The target is an antibiotic biosynthesis monooxygenase from an Actinomycetes bacterium.

Target sequence: MFALVVRFELRPEAVDDFDSLTSRTLAGIRADEGGTLLYVAARIADAPCSRVFMEIYSDRDAFDTHEQSSHTRRFLAERETMIESYRVEFLEPIDGKFPTW

Starting nanobody, numbered sequentially along the chain like the target: QVQLVESGGGSVQAGGSLRLSCAASGTTLSINLYGWFRQAPGKEREGVAALAKANGTTYYADSVKGRFTVSLDNAKNTVYLQMNSLKPEDTALYYCAASLAWSRYALRPDEYDYWGQGTQVTVSA

Predicted complex (target, then binder):
């Protein structure tokens, strides 16, 4: 498995636009990405301009496929004006329970 | 915990090409941004090019756009700077840098956590 977490710090005026872009991206992920095992966008308590994405892929090729998709390329292009910074942590899963649906 | 080692510098005539390499070692999975910087004698260090590791997006100073290309070989943890159509003004000590976070200010030196020792590039008229 190939896994990562991303923490975004958003420009305050761009929070709604970022959430909208995220929803449109997730629609493509649900439709097209069989190798994406988990993709969750989350708010952080008491940090209204921050977001965390939790992502798990079956392998590196599945991650590369996600990165090359049209919905992901659009997300990567459009988000640049919406964020101040982000930090990616690449993860090595030790154990877990995955959704069955 | 990240070490950066540059190589590939040297002397070349104007119009020539060089390719710089920067080998990263240590906790390289934490790197989110690579940068190339340069410093000519008597001048401040300036951003030349940068690459976001997660998606491969690149950034360039206006003075090098169309002439320089930054790229990453992720399997080797090596970032490259291909420098074409070199000019005497490109003469400088070139540094590789890495950051643990991506920033919208990718060409600013104060956004970078780790630095190499530098490799000299000299372009003669």

All structures and binding effects here are computed estimates that only experiments could confirm.

The first round gives the nanobody valine in place of Thr57 in CDR2, along with tyrosine in place of Ser103 and lysine in place of Tyr105 in CDR3. Predicted binding is reduced. Neither version settles into a reliable pose, so contacts cannot explain the difference. The starting design remains the incumbent, the one the next round builds on.

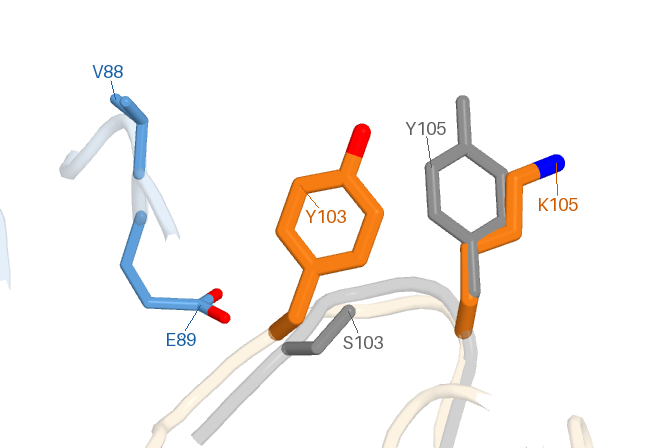
Ser103 to tyrosine and Tyr105 to lysine near target Val88 and Glu89, with the old binder laid onto the new pose, old side chains gray, new ones orange and target residues blue. These views use one predicted model apiece and draw its polar contacts as dashes; the text goes by what most predictions agree on, which may be fewer bonds.

Next come valine in place of Asn32 in CDR1 and isoleucine in place of Trp102 in CDR3. Computed binding goes down. The pose is still too uncertain to show why, and both substitutions are dropped.

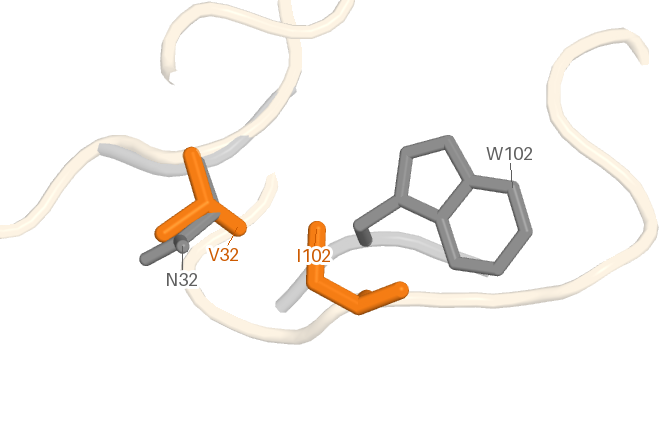
Trp102 to isoleucine and Asn32 to valine, with the old binder laid onto the new pose and no target residue close enough to draw.

Arginine in place of Asn32, paired with lysine in place of Arg104 in CDR3, is expected to reduce affinity. With no dependable pose to interpret, the cause is unclear. The starting design stays.

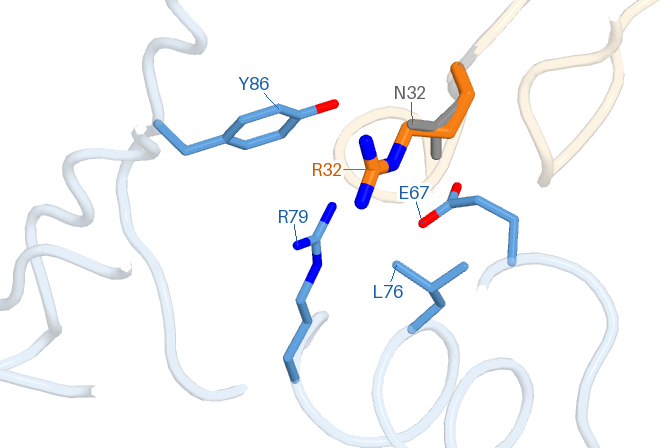
Asn32 to arginine near target Glu67, Leu76, Arg79 and Tyr86, with the old binder laid onto the new pose.

The fourth round puts glutamine in place of Tyr59 in CDR2 and isoleucine in place of Ala101 in CDR3. Predicted binding is improved, and a credible pose emerges. Ile101 rests against the target's Arg87, where its larger hydrocarbon side chain plausibly covers the nonpolar stem of the arginine. Gln59 has no lasting contact with the target, though it could contribute indirectly. This design becomes the incumbent.

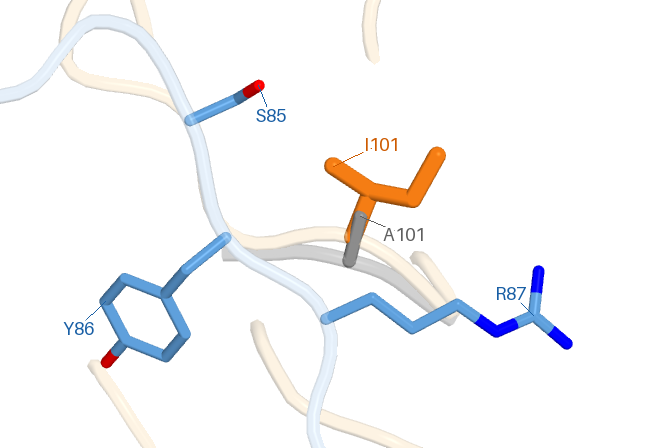
Ala101 to isoleucine beside target Ser85, Tyr86 and Arg87.

With asparagine in place of Thr57 and threonine in place of Ser103, computed binding goes up. Position 57 only grazes the target's Glu80 before and after. Ser103 merely brushed the target's Glu84 and Ser85, whereas Thr103 hydrogen bonds to the Glu84 backbone. Threonine's branched side chain may hold the hydroxyl more steadily against this strand, although the gain belongs to the pair. Both are kept.

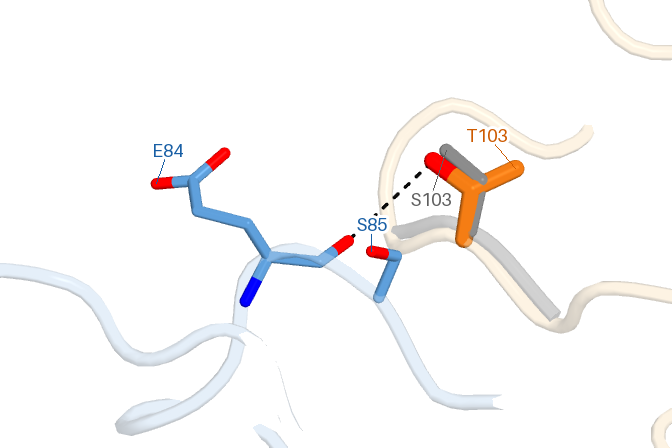
Ser103 to threonine beside target Glu84 and Ser85.

The next variant has glycine in place of Leu29 in CDR1, with phenylalanine in place of Leu100 and leucine in place of Thr103 in CDR3. Predicted binding is sharply reduced, and the pose becomes unreliable. Leu29 had leaned on the target's Phe90, and Leu100 on Arg87. Glycine offers no side chain for packing, and leucine at 103 lacks the hydroxyl for the bond to Glu84, so either could contribute, as could the bulkier ring at 100. The incumbent stands.

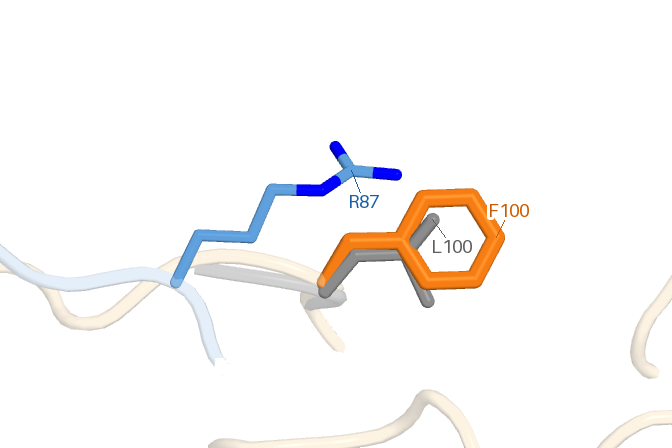
Leu100 to phenylalanine near target Arg87, with the variant laid onto the earlier design's pose.

Arginine in place of Asn57 and glycine in place of Trp102 are expected to reduce affinity greatly. Asn57 was only marginally in contact, but Trp102 lay against the target's Glu80, Ile83, Ser85 and Tyr86, with a hydrogen bond between its backbone and that of Tyr86. Removing the broad ring and loosening the backbone is a likely reason no clear pose survives. Neither substitution is kept.

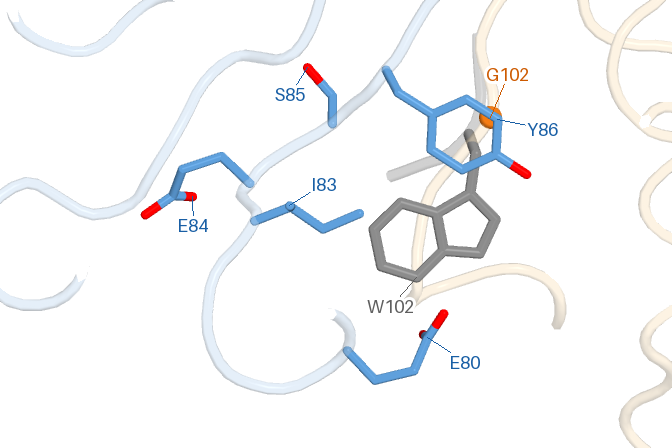
Trp102 to glycine among target Glu80, Ile83, Glu84, Ser85 and Tyr86.

Round eight brings tyrosine in place of Leu29, leucine in place of Asn32 and, in CDR2, serine in place of Asn55. Computed binding rises. Tyr29 keeps the contact with the target's Phe90 and also reaches Phe2 and Arg60. Leu32 meets the target's Tyr86 and Val88 as asparagine did, but its nonpolar side chain should suit them better. Ser55 trades a glancing contact with the target's Leu76 for a hydrogen bond to Glu80. Although the nanobody's Leu100 no longer packs against Arg87, all three substitutions join the incumbent.

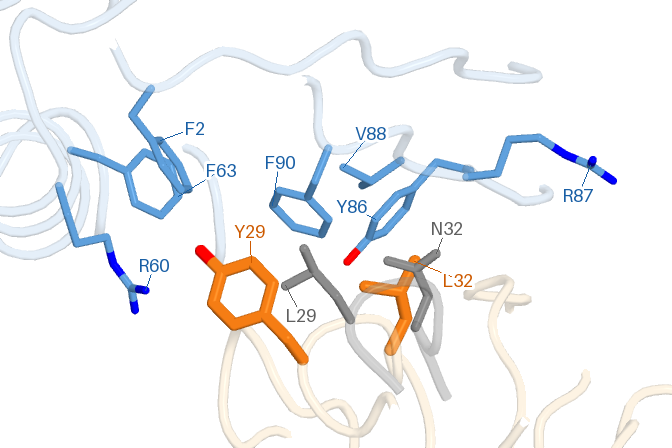
Asn32 to leucine and Leu29 to tyrosine, with target residues including Phe2, Arg60, Tyr86, Val88 and Phe90.

Tyrosine in place of Leu32 and aspartate in place of Ser55 follow. Predicted binding drops steeply, leaving no trustworthy pose. The ring may be too large for leucine's spot against the target's Tyr86 and Val88, while aspartate puts a negative charge where serine bonded to the negative Glu80. Both are discarded.

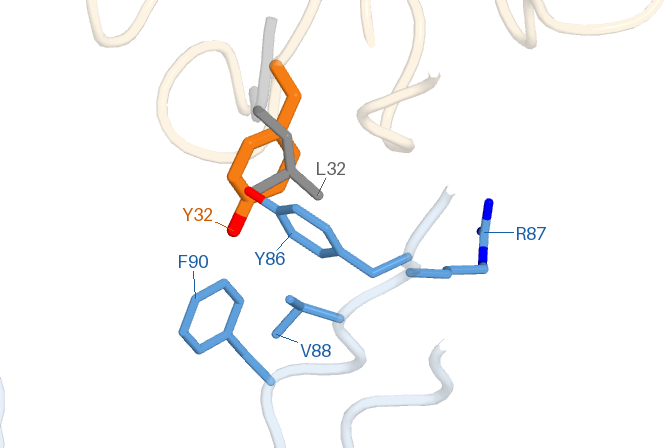
Leu32 to tyrosine near target Tyr86, Arg87, Val88 and Phe90.

The tenth round uses phenylalanine in place of Tyr29, glutamine in place of Leu32 and glutamate in place of Ser55. Computed binding goes down. Phe29 preserves tyrosine's contacts, but the polar Gln32 holds only the target's Tyr86 and loses Val88. Glu55 gives up the bond to Glu80, instead touching the target's Leu76, forming a salt bridge with Arg79 and hydrogen bonding to Tyr86. These attractive-looking contacts apparently fail to offset what is lost, and the incumbent is retained.

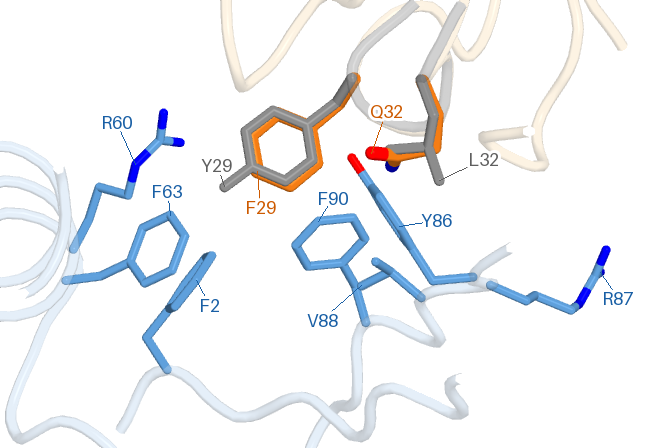
Tyr29 to phenylalanine and Leu32 to glutamine, with target residues including Phe2, Arg60, Tyr86, Val88 and Phe90.

With methionine in place of Ala52 in CDR2 and asparagine in place of Arg104, predicted binding is much reduced and the pose is no longer well defined. Ala52 sat at the edge of the target's Glu80, where methionine may be crowded. Arg104 lay along the target's Arg11 and Glu84, bonding backbone to backbone with the latter. Its long side chain may be useful despite the nearby positive charge of Arg11, and asparagine cannot match that reach. The variant is set aside.

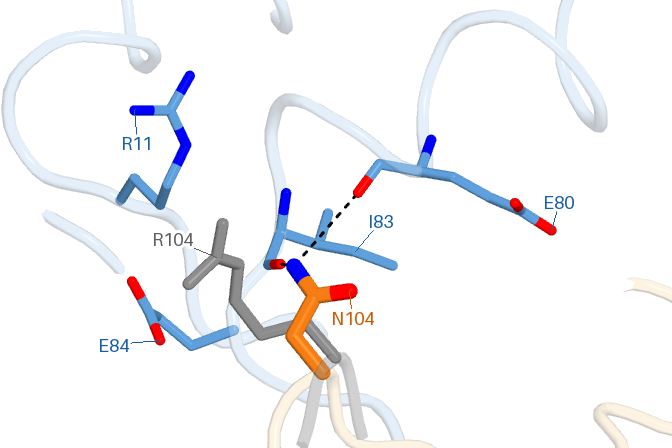
Arg104 to asparagine near target Arg11, Glu80, Ile83 and Glu84.

Proline in place of Tyr29 and asparagine in place of Trp102 are expected to reduce affinity substantially. The aromatic rings that met the target's Phe90 and the patch from Glu80 to Tyr86 are both gone, and no convincing pose remains. Lost packing is the likely cause, and proline may also distort CDR1. The incumbent is unchanged.

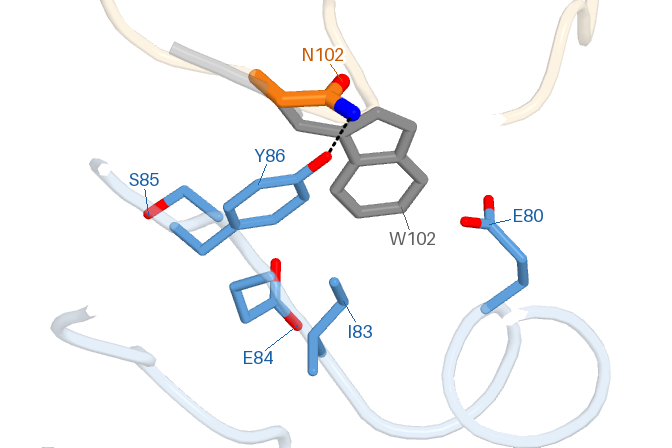
Trp102 to asparagine among target Glu80, Ile83, Glu84, Ser85 and Tyr86.

Round thirteen places arginine in place of Ser30 in CDR1 and arginine in place of Tyr105. Predicted binding is improved. Arg30, like serine, only skims the target's Phe90, and the nanobody's Tyr29 loses touch with Arg60. At 105, a hydrogen bond to the target's Glu84 becomes a salt bridge, and the neighboring Arg104 forms one with Glu84 too. Positive charge around this acidic side chain is the most plausible source of the gain. Both arginines are carried forward.

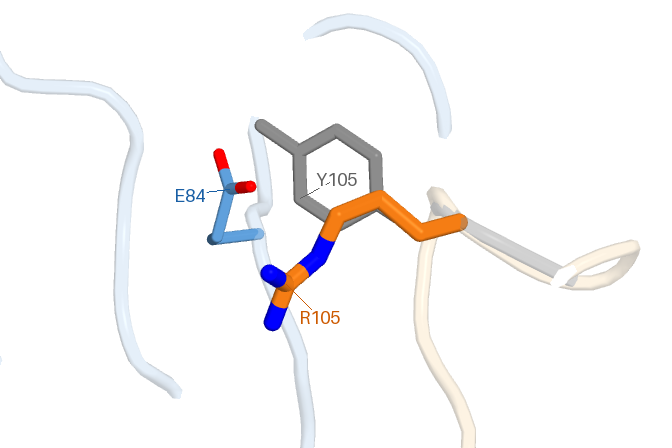
Tyr105 to arginine beside target Glu84.

Next are glutamine in place of Leu32, aspartate in place of Ser55 and lysine in place of Asn57. Computed binding falls a long way. Gln32 still meets the target's Tyr86 and Val88, but with a polar group. In the incumbent, Ser55 rests on the target's Leu76, and both it and Asn57 hydrogen bond to Glu80. Asp55 loses its bond and hardly reaches Leu76, while Lys57 forms a salt bridge with Glu80. Elsewhere, the nanobody's Arg104 loses its bridge to Glu84, and Arg30 approaches the like-charged Arg87 of the target. The new bridge seems too little compensation, and nothing is kept.

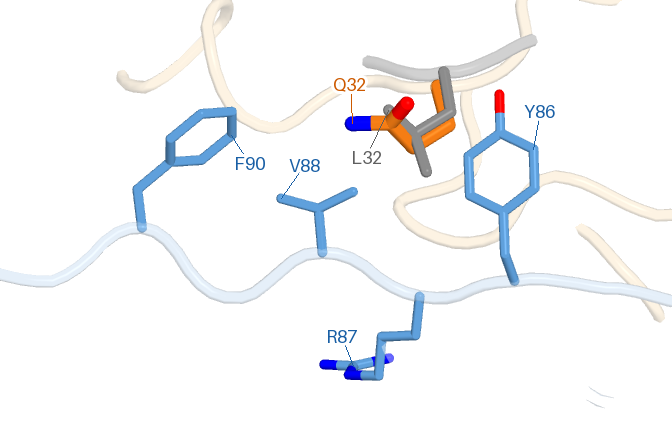
Leu32 to glutamine near target Tyr86, Arg87, Val88 and Phe90.

With aspartate in place of Tyr29 and glutamate in place of Arg104, predicted binding is severely reduced, and the nanobody cannot be placed with confidence. Aspartate is a poor substitute for a ring against the target's Phe90, and glutamate would likely repel the Glu84 that Arg104 attracted. The incumbent holds.

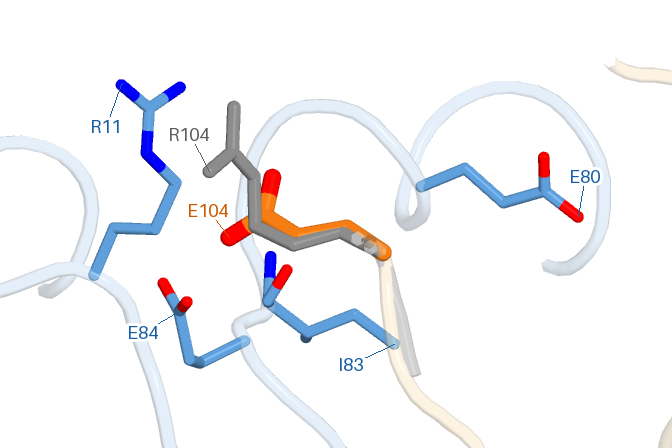
Arg104 to glutamate near target Arg11, Glu80, Ile83 and Glu84, with the variant laid onto the earlier design's pose.

Round sixteen takes glutamine in place of Leu32 and aspartate in place of Ser55, this time leaving Asn57 alone. Computed binding goes down sharply, so the earlier loss did not require Lys57. Gln32 keeps leucine's neighbors, but Asp55 again loses the bond to the target's Glu80 and most of its contact with Leu76. The nanobody's Arg104 loses its bridge to Glu84, while Arg30 gains one with the target's Glu89. Polarity at 32 and charge repulsion at 55 are both plausible causes, and the pair is dropped.

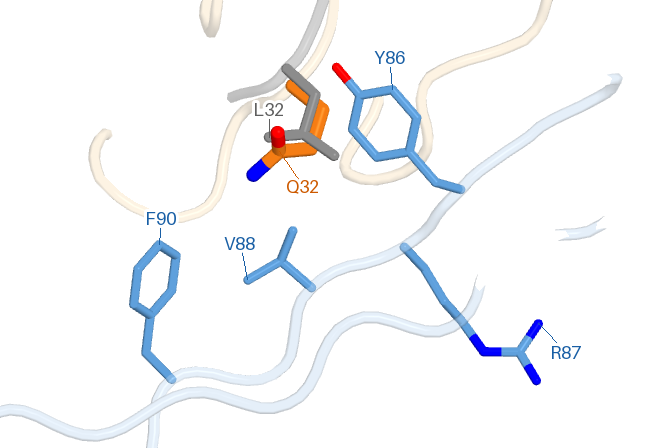
Leu32 to glutamine beside target Tyr86, Arg87, Val88 and Phe90.

Glutamate in place of Leu100 and lysine in place of Glu111, both in CDR3, are expected to enhance affinity. The contacts do not explain this: position 100 only brushes the target's Arg87 before and after, and 111 stays out of steady contact. Longer-range attraction between Glu100 and Arg87 is one possibility. This variant becomes the incumbent.

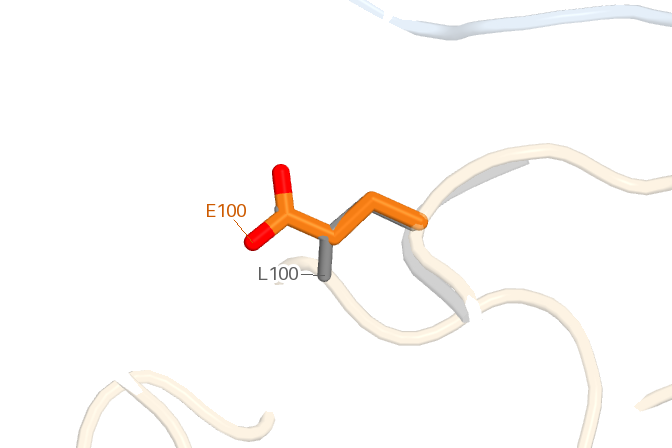
Leu100 to glutamate, with no target residue close enough to draw.

Round eighteen tests glycine in place of Leu32 and leucine in place of Trp102. Predicted binding is greatly reduced, and the pose is lost. Leu32 had covered the target's Tyr86, Arg87 and Val88, which glycine cannot do. Leucine at 102 is hydrophobic but probably too small to span the surface beneath the tryptophan. Neither is adopted.

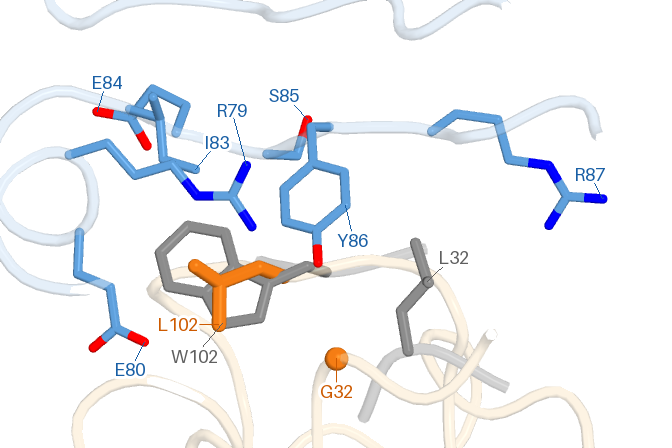
Trp102 to leucine and Leu32 to glycine, with target residues including Glu80, Ile83, Ser85, Tyr86 and Arg87.

The best design is therefore the one from round seventeen, with a confidently modelled interface and far better predicted binding than the start.

Final sequence: QVQLVESGGGSVQAGGSLRLSCAASGTTYRILLYGWFRQAPGKEREGVAALAKASGNTQYADSVKGRFTVSLDNAKNTVYLQMNSLKPEDTALYYCAASEIWTRRALRPDKYDYWGQGTQVTVSA

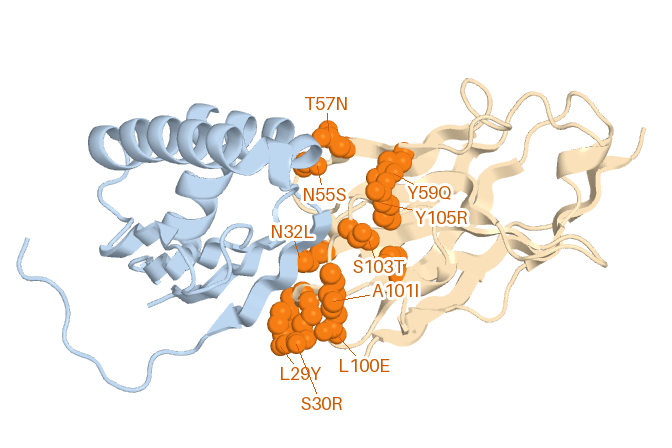
The final complex, with the target pale blue, the binder pale orange and side chains that differ from the start shown as orange spheres.

The predictions favor a binder that follows the target's strand from Glu84 to Phe90 and reaches the helix bearing Leu76 and Glu80. Because substitutions always came in groups, each preference is an inference. In CDR3, the favored arrangement has a broad tryptophan at 102 over the target's Glu80, Ile83, Ser85 and Tyr86, a threonine at 103 bonding to the Glu84 backbone, and arginines at 104 and 105 beside Glu84. Backbone hydrogen bonds from 102 and 104 tie the loop to the strand. In CDR1, the predictions favor an aromatic ring at 29 against the target's Phe90 and a medium-sized nonpolar leucine at 32 against Tyr86 and Val88. In CDR2, they favor compact, neutral hydrogen bond donors for the target's Glu80, namely serine at 55 and asparagine at 57.

The changes to avoid are those found in variants with reduced predicted binding: shrinking Trp102, replacing Arg104, putting glycine, proline or aspartate at 29, making 32 polar, tiny or bulky, and placing an acid at 55. An added salt bridge does not guarantee better computed binding when it comes at the expense of these packing contacts and hydrogen bonds.